# Antibody design against a peptidase C39 domain

The target is a peptidase C39 domain-containing protein from unclassified Candidatus Peregrinibacteria.

Target sequence: MDRLPVRSSAQTENWLCGPMGLKMVMQYLGKRSHERKIARLARATQEYGTTGEGLIFAAKQYGFHEAHIRDHSTIDDIRTFIHNRRMPVIVDYWSGDDGHYSVVTGIDDEDDENIHFQDPALGHECSWPINDFLRNWFDFETPYLVNKEDIILQRMIVLQNHITQTRTDIQKTLS

Starting antibody Fv, numbered sequentially along each chain: VH: QVQLQESGPGLVAPSQSLSITCTVSGFSLTRYIINWVRQPPGKGLEWLGMIIGIDIAFYNSALKSRLSISKDNSKSQVFLKMNSLHTDDTARYYCARGERKGMGYWGQGTTLTVSS VL: DIVLTQSPASLSASVGETVTITCRASGNLVYLVAWYQQKQGKSPQLLVYYAKLLADGVPSRFSGSGSGTQYSLKINSLQPEDFGSYYCQHKGLIQRTFGGGTKLEIK

The predicted pose of the binder on its target:
């Protein structure tokens, strides 16, 4: 199973998995960025980490105007982005005691196989059984973890729907 | 500073019920998981359960029928209740805060002796 | 439920030696593993979380590793303060299982 060539990067602090995930996807899409600037734009904090809305705002500041949150996503949605569109996506999921962001770089065809991540906490690729990922594919709205309605279900963050040509590529074609 | 402190009855007769209180300070119970762990004398750690959010608790499957965990966010307190005590329930009982880093903050524990 | 088998159950070593403690699981733990140190008469203290990340203030002579069903804690160049008991833990969604423990004693 081929993986999207997303370069690994390690978060510099334990609360920066969102900004680092965004940096890795933007680098894959050809946009240079820095974890600290992304963290400032997204209003990341040590106590609360980074909201999905914060990541979307940061992505749009870098020119990804289609950036959006998808809740109630499915494993097949991930397959569409990875296999058909060759677009890595960020997933928001439960990693033991807290929410976590990782970048999906691959997913196997069968549900009893694996999903593959660049994990900013590990600083390298890892794999989860798809069923284990699905059972953990939730988080809670921060800072208000008080109601069942605060549950974030099956969220992925998408910077753009399709790979697009750069401005430089368009200019070459016209000249 | 983050602190957790357990308080309980110390000595309880078999077949009775246990209630232990974990009082916390330095953080909000609405943001963090609180775990209960016990350690019988000379033995290893045994996870009892945890509470996350309102009305959401998870329990060690072997003990689930006898356990209840609840909390009062306004009093910064978490409660462990255990029914039908046996002498094998003699242990030191800890509460611990869960976070991204695991159980990084522990109370000093309170000892329960179950004896006639 | 996941079963953790921790080995060895006890270990004697001298200051300056390097030791490794192993935690084997009945199923894939997906890096959701923590390691704790407990000194005699004290509460446990977190050493390693997410299989390989050191908790704040933990010396770099400690390291965690592993994947799938087998994880390890390595202590390089043992110091006098490292003697005590060590526990692995799986941080599952609804169950948080501890290993049986390893007692590390000075030789």
């Amino acid at each position: 199973m081929d993986r999207l060539p997303v370069r690994s990067s390690a978060q510099t602090e334990n609360w920066l998995c969102g900004p680092m995930g965004l940096k890795m996807v933007m680098q894959y899409l050809g946009k240079r960025s820095h974890e600290r600037k992304i963290a400032r734009l997204a209003r990341a904090t040590q106590e609360y980490g980074t909201t999905g809305e914060g990541l979307i705002f940061a992505a749009k500041q870098y020119g990804f105007h289609e950036a959006h949150i998808r809740d109630h996503s499915t494993i097949d949605d991930i397959r569409t982005f990875i296999h058909n569109r060759r677009m890595p996506v960020i997933v928001d999921y439960w990693s033991g005691d807290d929410g976590h962001y990782s970048v999906v770089t691959g997913i196997d065809d069968e549900d009893d196989e694996n999903i593959h991540f660049q994990d900013p906490a590990l600083g390298h690729e890892c794999s989860w059984p798809i069923n284990d990922f699905l059972r953990n594919w939730f988080d809670f709205e921060t800072p208000y973890l008080v109601n069942k309605e605060d549950i974030i279900l099956q969220r992925m963050i998408v910077l753009q729907n399709h790979i697009t040509q750069t401005r430089t590529d368009i200019q070459k074609t016209l000249s | 500073q983050v602190q957790l402190q357990e308080s309980g009855p110390g000595l309880v007769a078999p077949s009775q019920s246990l209630s232990i209180t974990c009082t916390v300070s330095g953080f909000s119970l609405t943001r963090y998981i609180i775990n209960w762990v016990r350690q019988p004398p000379g033995k290893g750690l045994e996870w009892l359960g945890m509470i996350i959010g309102i009305d959401i608790a998870f329990y060690n499957s072997a003990l689930k029928s006898r356990l209840s965990i609840s909390k009062d966010n306004s009093k910064s307190q978490v409660f462990l209740k255990m029914n039908s005590l046996h002498t094998d329930d003699t242990a030191r009982y800890y509460c611990a805060r869960g976070e991204r880093k695991g159980m990084g903050y522990w109370g000093q524990g309170t000892t329960l002796t179950v004896s006639s | 439920d996941i079963v953790l088998t921790q080995s060895p159950a006890s270990l004697s070593a001298s200051v300056g030696e390097t030791v490794t403690i192993t935690c084997r699981a009945s199923g894939n733990l997906v890096y959701l593993v923590a390691w704790y140190q407990q000194k005699q008469g004290k509460s446990p203290q977190l050493l390693v979380y997410y299989a390989k990340l050191l908790a704040d203030g933990v010396p770099s002579r400690f390291s965690g590793s592993g994947s799938g069903t087998q994880y390890s804690l390595k202590i390089n160049s043992l110091q006098p303060e490292d003697f005590g008991s060590y526990y692995c833990q799986h941080k599952g969604l609804i169950q948080r299982t501890f290993g049986g423990g390893t007692k590390l004693e000075i030789k």

All structures and binding changes described here are computed predictions, not experimental observations.

## The heavy-chain loops and light-chain CDR-L1

Heavy-chain Arg31 hydrogen-bonds to the backbone of target Glu47 and rests against Tyr48. What follows from changing Arg31 to Met?

Prediction: The change is expected to be strongly deleterious, so the starting design remains the incumbent, the best so far. The candidate cannot be placed reliably on the target. Met is long but lacks arginine's charge and hydrogen-bond donors, which may matter here.

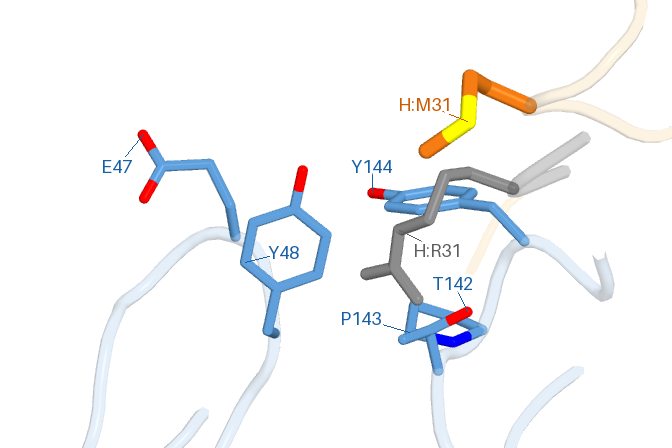
Heavy-chain Arg31 to Met near target Glu47 and Tyr48, with the old side chain gray, the new one orange and target residues blue. Here and below, any dashes link polar atoms that lie close in one sampled model; the description keeps to bonds found in a majority of the models.

Heavy-chain Gly53 grazes target Leu145, and light-chain Val30 lies against target Trp128. What if one candidate combines Gly53 to Glu with Val30 to Thr?

Prediction: Together they are predicted to diminish binding sharply, and the incumbent stays. No dependable bound structure emerges. Glu may crowd a tight spot, but neither change can be blamed individually.

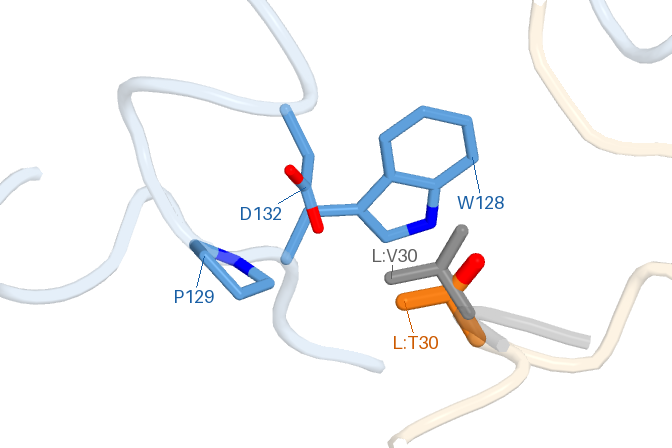
Light-chain Val30 to Thr beside target Trp128, Pro129 and Asp132.

Light-chain Tyr31 sits against target Leu122 and Cys126. How does Tyr31 to Phe fare?

Prediction: It is predicted to be highly deleterious and is dropped. The binding arrangement becomes uncertain. Only a hydroxyl is removed, and the original contacts do not explain so large an effect.

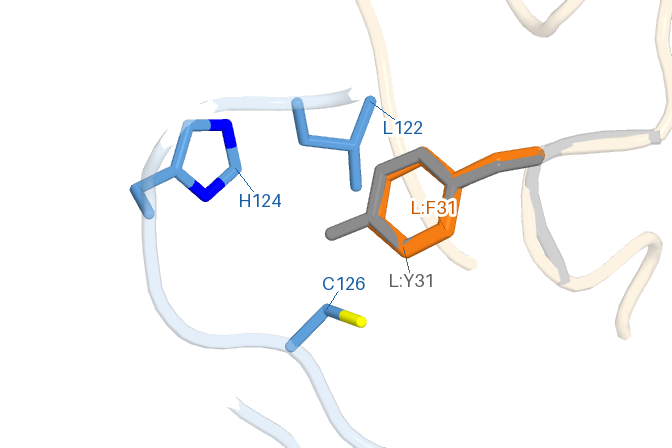
Light-chain Tyr31 to Phe with target Leu122, His124 and Cys126.

## Around target Gly96 and Asp97

Light-chain Arg96 forms a salt bridge with target Asp97 and a hydrogen bond to the backbone of target Gly96. What does Arg96 to Tyr do?

Prediction: The change is predicted to boost binding, and this candidate becomes the incumbent. Tyr96 lies against target Asp97 and hydrogen-bonds to its side chain and backbone. A ring with a polar tip seems to suit this loop better than a flexible positive charge.

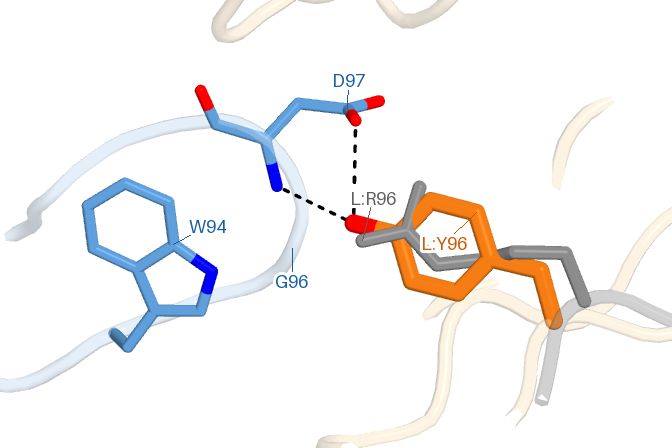
Light-chain Arg96 to Tyr facing target Trp94, Gly96 and Asp97.

## The flanks of the interface

In the new incumbent, heavy-chain Arg31 still leans on target Tyr48. What is the effect of Arg31 to Asn?

Prediction: A large loss of binding is predicted, so Arg31 stays. The complex cannot be modelled with confidence. Since Met lacks the charge and Asn lacks both charge and reach, a long, positive side chain appears preferred.

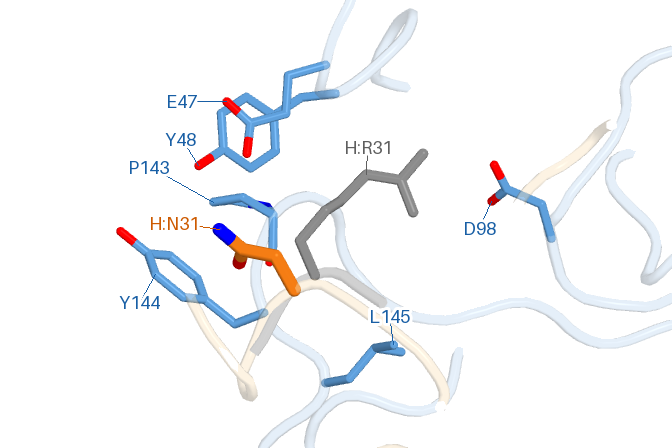
Heavy-chain Arg31 to Asn, overlaid on the earlier complex near target Glu47, Tyr48 and Asp98.

Heavy-chain Ile54 touches target Val146, and their backbones share a hydrogen bond. Light-chain Lys52 touches target Leu122 and hydrogen-bonds to His124. What happens with Ile54 to Leu plus Lys52 to Ala?

Prediction: The pair is predicted to be very deleterious and is set aside. Its position on the target is unresolved. Ala cannot make lysine's hydrogen bond and Leu branches differently from Ile, so either could contribute.

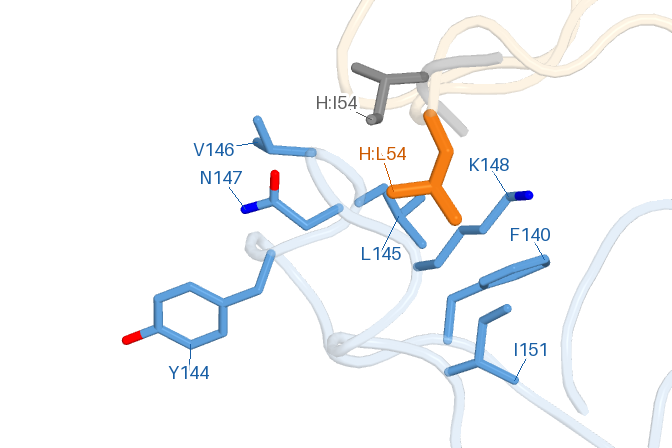
Heavy-chain Ile54 to Leu near target Phe140, Leu145 and Val146.

Light-chain Val30 contacts target Trp128, while light-chain Tyr31 contacts target Leu122 and Cys126. What comes of changing both Val30 and Tyr31 to Trp?

Prediction: Modelled binding falls steeply, leaving the incumbent in place. Yet Trp30 spreads across target Ser127, Trp128 and Pro129, and Trp31 adds target His124 to the old contacts. The contacts do not explain the loss, but they show that touching more residues need not help.

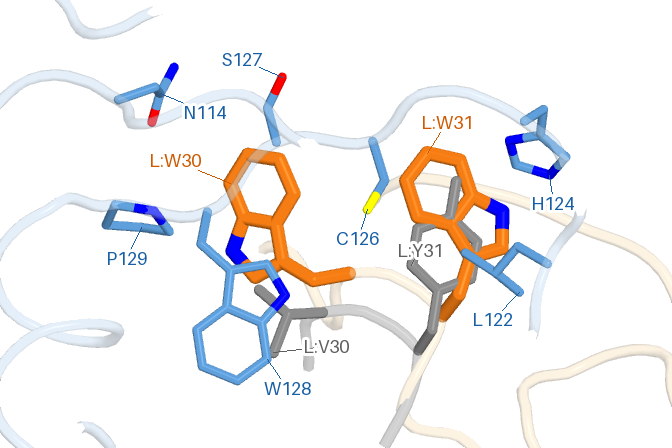
Light-chain Val30 to Trp and Tyr31 to Trp along target Leu122, His124 and Cys126 through Pro129.

Heavy-chain Gly53 only brushes target Leu145 and Val146. How does Gly53 to Phe affect binding?

Prediction: It is predicted to diminish binding greatly, and Gly53 is kept. No trustworthy complex results. There may be no room for a ring, or the loop may need a backbone shape that glycine adopts most easily.

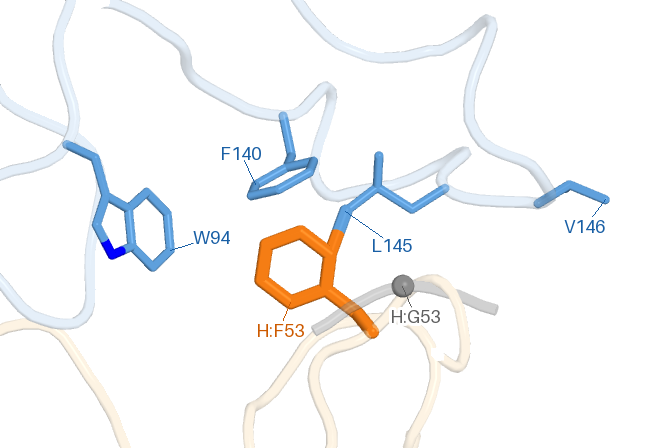
Heavy-chain Gly53 to Phe near target Trp94, Phe140, Leu145 and Val146.

## The central target loop and its neighbors

Light-chain Tyr96 rests on target Asp97 and hydrogen-bonds to its side chain and backbone. What about Tyr96 to Phe?

Prediction: This is predicted to be deleterious, so Tyr96 remains. Phe still touches target Gly96 and Asp97 but cannot form the hydrogen bonds, suggesting that the hydroxyl contributes. Heavy-chain Thr30 also loses contact with target Val146.

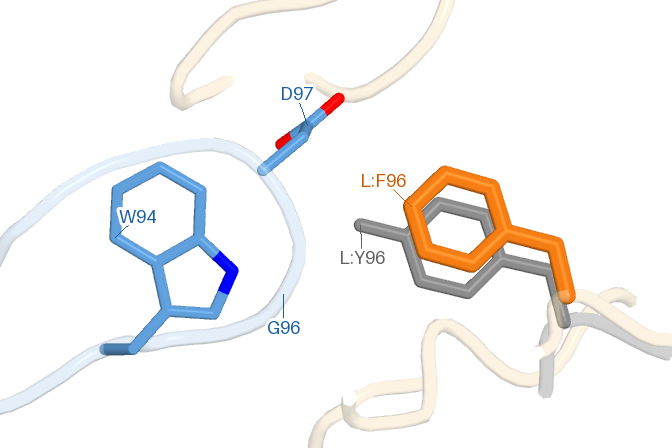
Light-chain Tyr96 to Phe beside target Trp94, Gly96 and Asp97.

Light-chain Lys91 touches target Gly96 and forms a salt bridge with Asp97. Where does Lys91 to Ser leave the design?

Prediction: The change is predicted to be roughly neutral and is not carried forward. Ser keeps the contact with target Gly96, but the salt bridge goes, as do light-chain Tyr96's hydrogen bonds to Asp97. The backbones of heavy-chain Glu99 and Lys101 now bond to that aspartate, perhaps compensating.

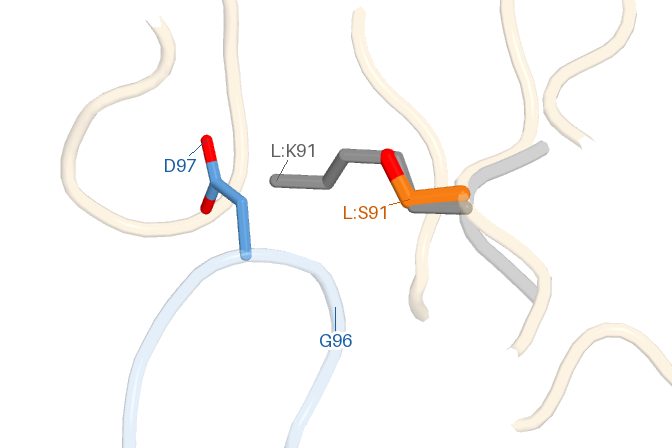
Light-chain Lys91 to Ser next to target Gly96 and Asp97.

Heavy-chain Gly53 makes only glancing contact with target Leu145 and Val146. What results from Gly53 to Val?

Prediction: Val is predicted to be severely deleterious, and the incumbent stands. The model offers no reliable placement. Even a modest side chain fares badly, supporting the inference that this position needs glycine's small size or flexibility.

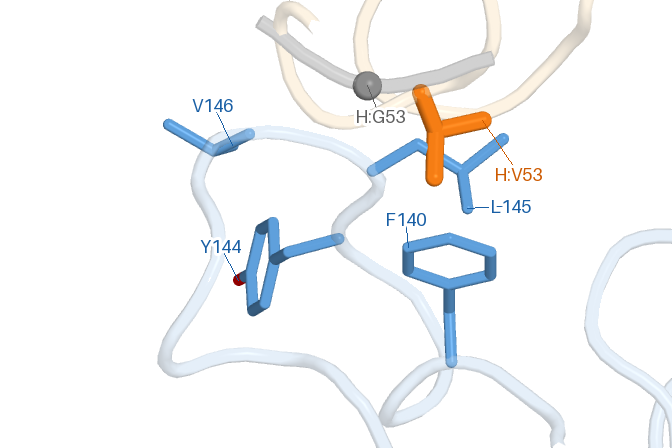
Heavy-chain Gly53 to Val, overlaid on the earlier complex near target Phe140, Leu145 and Val146.

Heavy-chain Ile33 nestles against target Trp94 and Asp97. What is expected of Ile33 to Met?

Prediction: A steep drop in binding is computed, so Ile33 is retained. Met touches the same residues, but light-chain Tyr96 shifts from target Asp97 to Gly96. The branched, stiffer Ile may support this region better, though the contacts alone do not settle the cause.

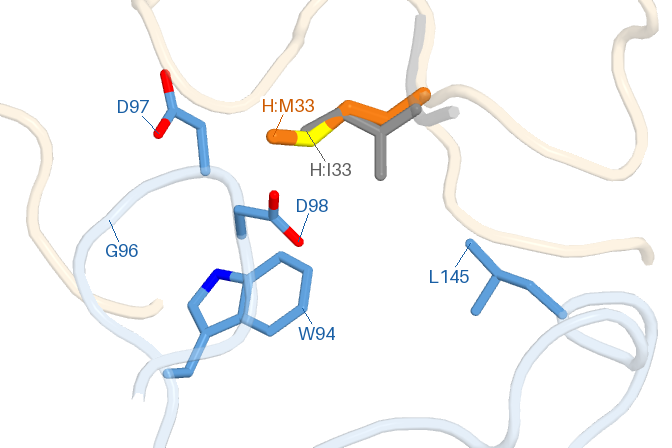
Heavy-chain Ile33 to Met near target Trp94, Gly96 and Asp97.

Light-chain Tyr96 meets target Asp97 through packing and hydrogen bonds. How does Tyr96 to Thr compare?

Prediction: It is predicted to diminish binding drastically and is discarded. Thr makes no lasting target contact. Alongside the milder loss with Phe, this suggests that a hydroxyl helps only on a side chain long enough to reach the loop.

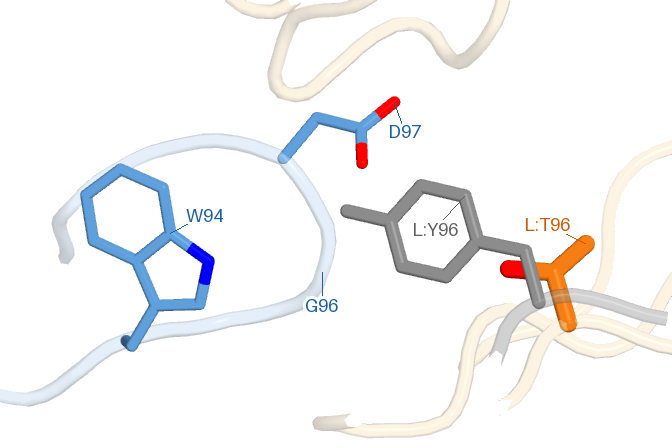
Light-chain Tyr96 to Thr opposite target Trp94, Gly96 and Asp97.

## CDR-L1 and the light-chain framework

Light-chain Val30 adjoins target Trp128, and light-chain Tyr31 covers target Leu122 and Cys126. What if Val30 and Tyr31 both change to Asn?

Prediction: The combination is predicted to be strongly deleterious, and neither change is kept. Asn30 touches target Cys126 and bonds to the Ser127 backbone, while Asn31 touches and bonds to target His124. These polar links may not repay the lost packing against Trp128 and Leu122.

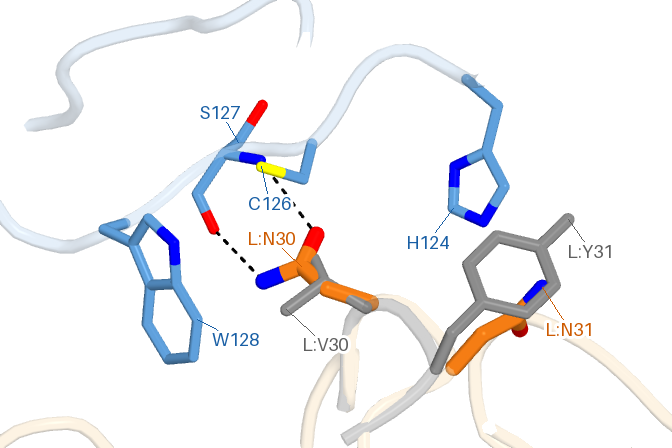
Light-chain Val30 to Asn and Tyr31 to Asn, with the old binder overlaid on the new complex near target His124, Cys126, Ser127 and Trp128.

Light-chain Tyr49, a framework residue, just skims target Asn14. What does Tyr49 to Asp bring?

Prediction: It is predicted to be beneficial, giving a new incumbent. Asp49 has no persistent target contact, while light-chain Tyr96 swaps its backbone hydrogen bond from target Asp97 to Gly96. The contacts leave the gain unexplained, and the effect may be indirect.

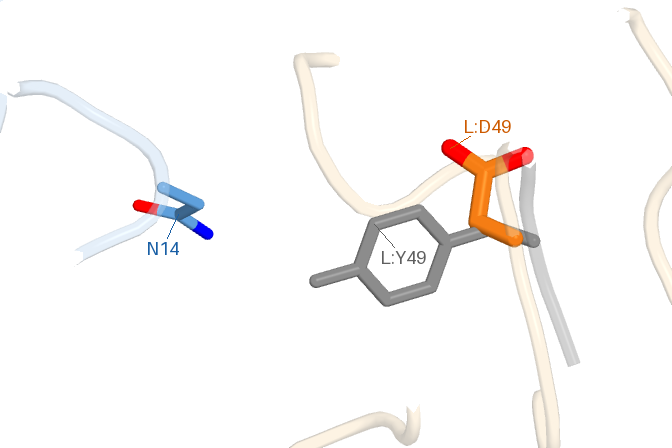
Light-chain Tyr49 to Asp near target Asn14.

Light-chain Asn28 lightly touches target Pro129, and light-chain Val30 sits against target Trp128. How do Asn28 to Arg and Val30 to Asn perform together?

Prediction: The pair is predicted to boost binding, and both changes enter the incumbent. Arg28 lies against target Pro129 and hydrogen-bonds to Asn114 and the Ser127 backbone. Asn30 keeps the contact with target Trp128 and bonds to Asp132. Adding polar links while preserving packing probably helps, although neither change can be credited alone.

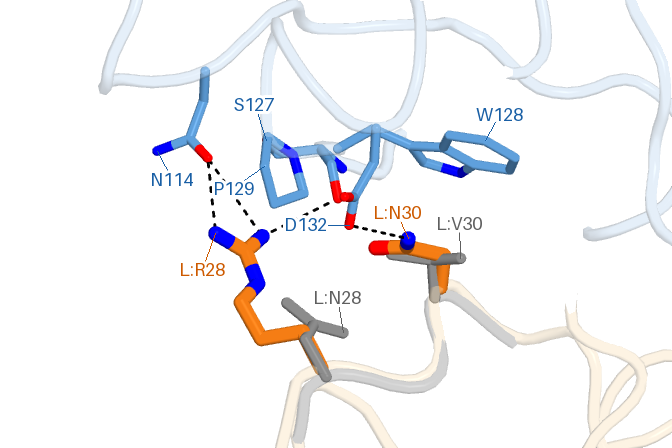
Light-chain Asn28 to Arg and Val30 to Asn with target Asn114, Ser127, Trp128, Pro129 and Asp132.

Light-chain Tyr31 now spans target Leu122, His124 and Cys126. What does Tyr31 to Asn do on its own?

Prediction: The change is predicted to diminish binding, so Tyr31 stays. Asn scarcely reaches target Leu122 and Cys126, though light-chain Lys52 gains a hydrogen bond to target His124. Lost ring packing is a plausible cause, but the Phe result suggests that a ring alone is insufficient.

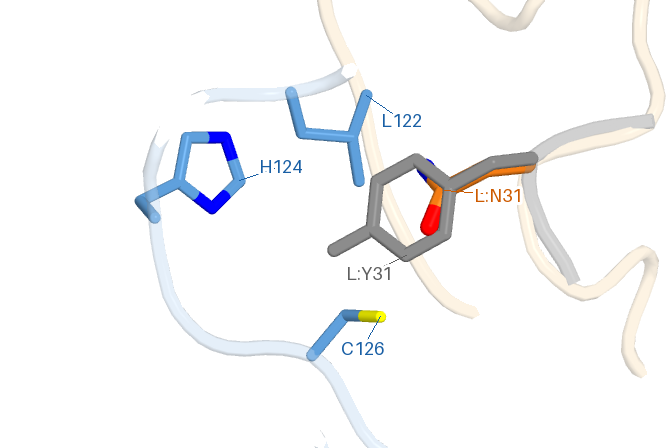
Light-chain Tyr31 to Asn beside target Leu122, His124 and Cys126.

## What this target wants from a binder

The best design overall carries four light-chain changes: Arg96 to Tyr, Tyr49 to Asp, Asn28 to Arg and Val30 to Asn. It is predicted to bind far better than the starting design, with a confidently modelled interface.

Final sequence: VH: QVQLQESGPGLVAPSQSLSITCTVSGFSLTRYIINWVRQPPGKGLEWLGMIIGIDIAFYNSALKSRLSISKDNSKSQVFLKMNSLHTDDTARYYCARGERKGMGYWGQGTTLTVSS VL: DIVLTQSPASLSASVGETVTITCRASGRLNYLVAWYQQKQGKSPQLLVDYAKLLADGVPSRFSGSGSGTQYSLKINSLQPEDFGSYYCQHKGLIQYTFGGGTKLEIK

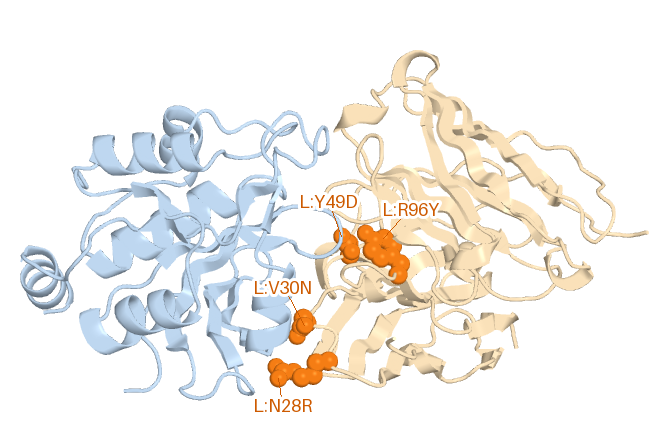
The final complex, with the target pale blue, the binder pale orange and side chains that differ from the start as orange spheres.

Around target Trp94 to Asp98, the predictions favor branched Ile at heavy-chain 33 and a ring bearing a hydroxyl at light-chain 96. In the final model, that tyrosine bonds to the target Gly96 backbone. Heavy-chain Arg100 forms a salt bridge with target Asp98, and light-chain Lys91 does so with Asp97, though the latter appears replaceable. Asp is favored over Tyr at light-chain 49, despite ending up near the like charge of target Asp97.

On the heavy-chain flank, the predictions favor long, positive Arg31 against target Glu47 and Tyr48, and Gly53, whose backbone bonds to target Leu145. On the light-chain flank, they favor Tyr31 over target Leu122, His124 and Cys126, with the polar pair Arg28 and Asn30 reaching Asn114, Ser127 and Asp132. Light-chain Tyr50 and Leu93, never varied, add contacts with target Asp119 and Phe138, respectively.

The predictions disfavor adding a side chain at heavy-chain 53, removing the charge at heavy-chain 31, placing paired tryptophans in CDR-L1, and shortening either light-chain Tyr31 or Tyr96. Even conservative substitutions, such as Tyr to Phe or Ile to Met, can carry a large predicted cost.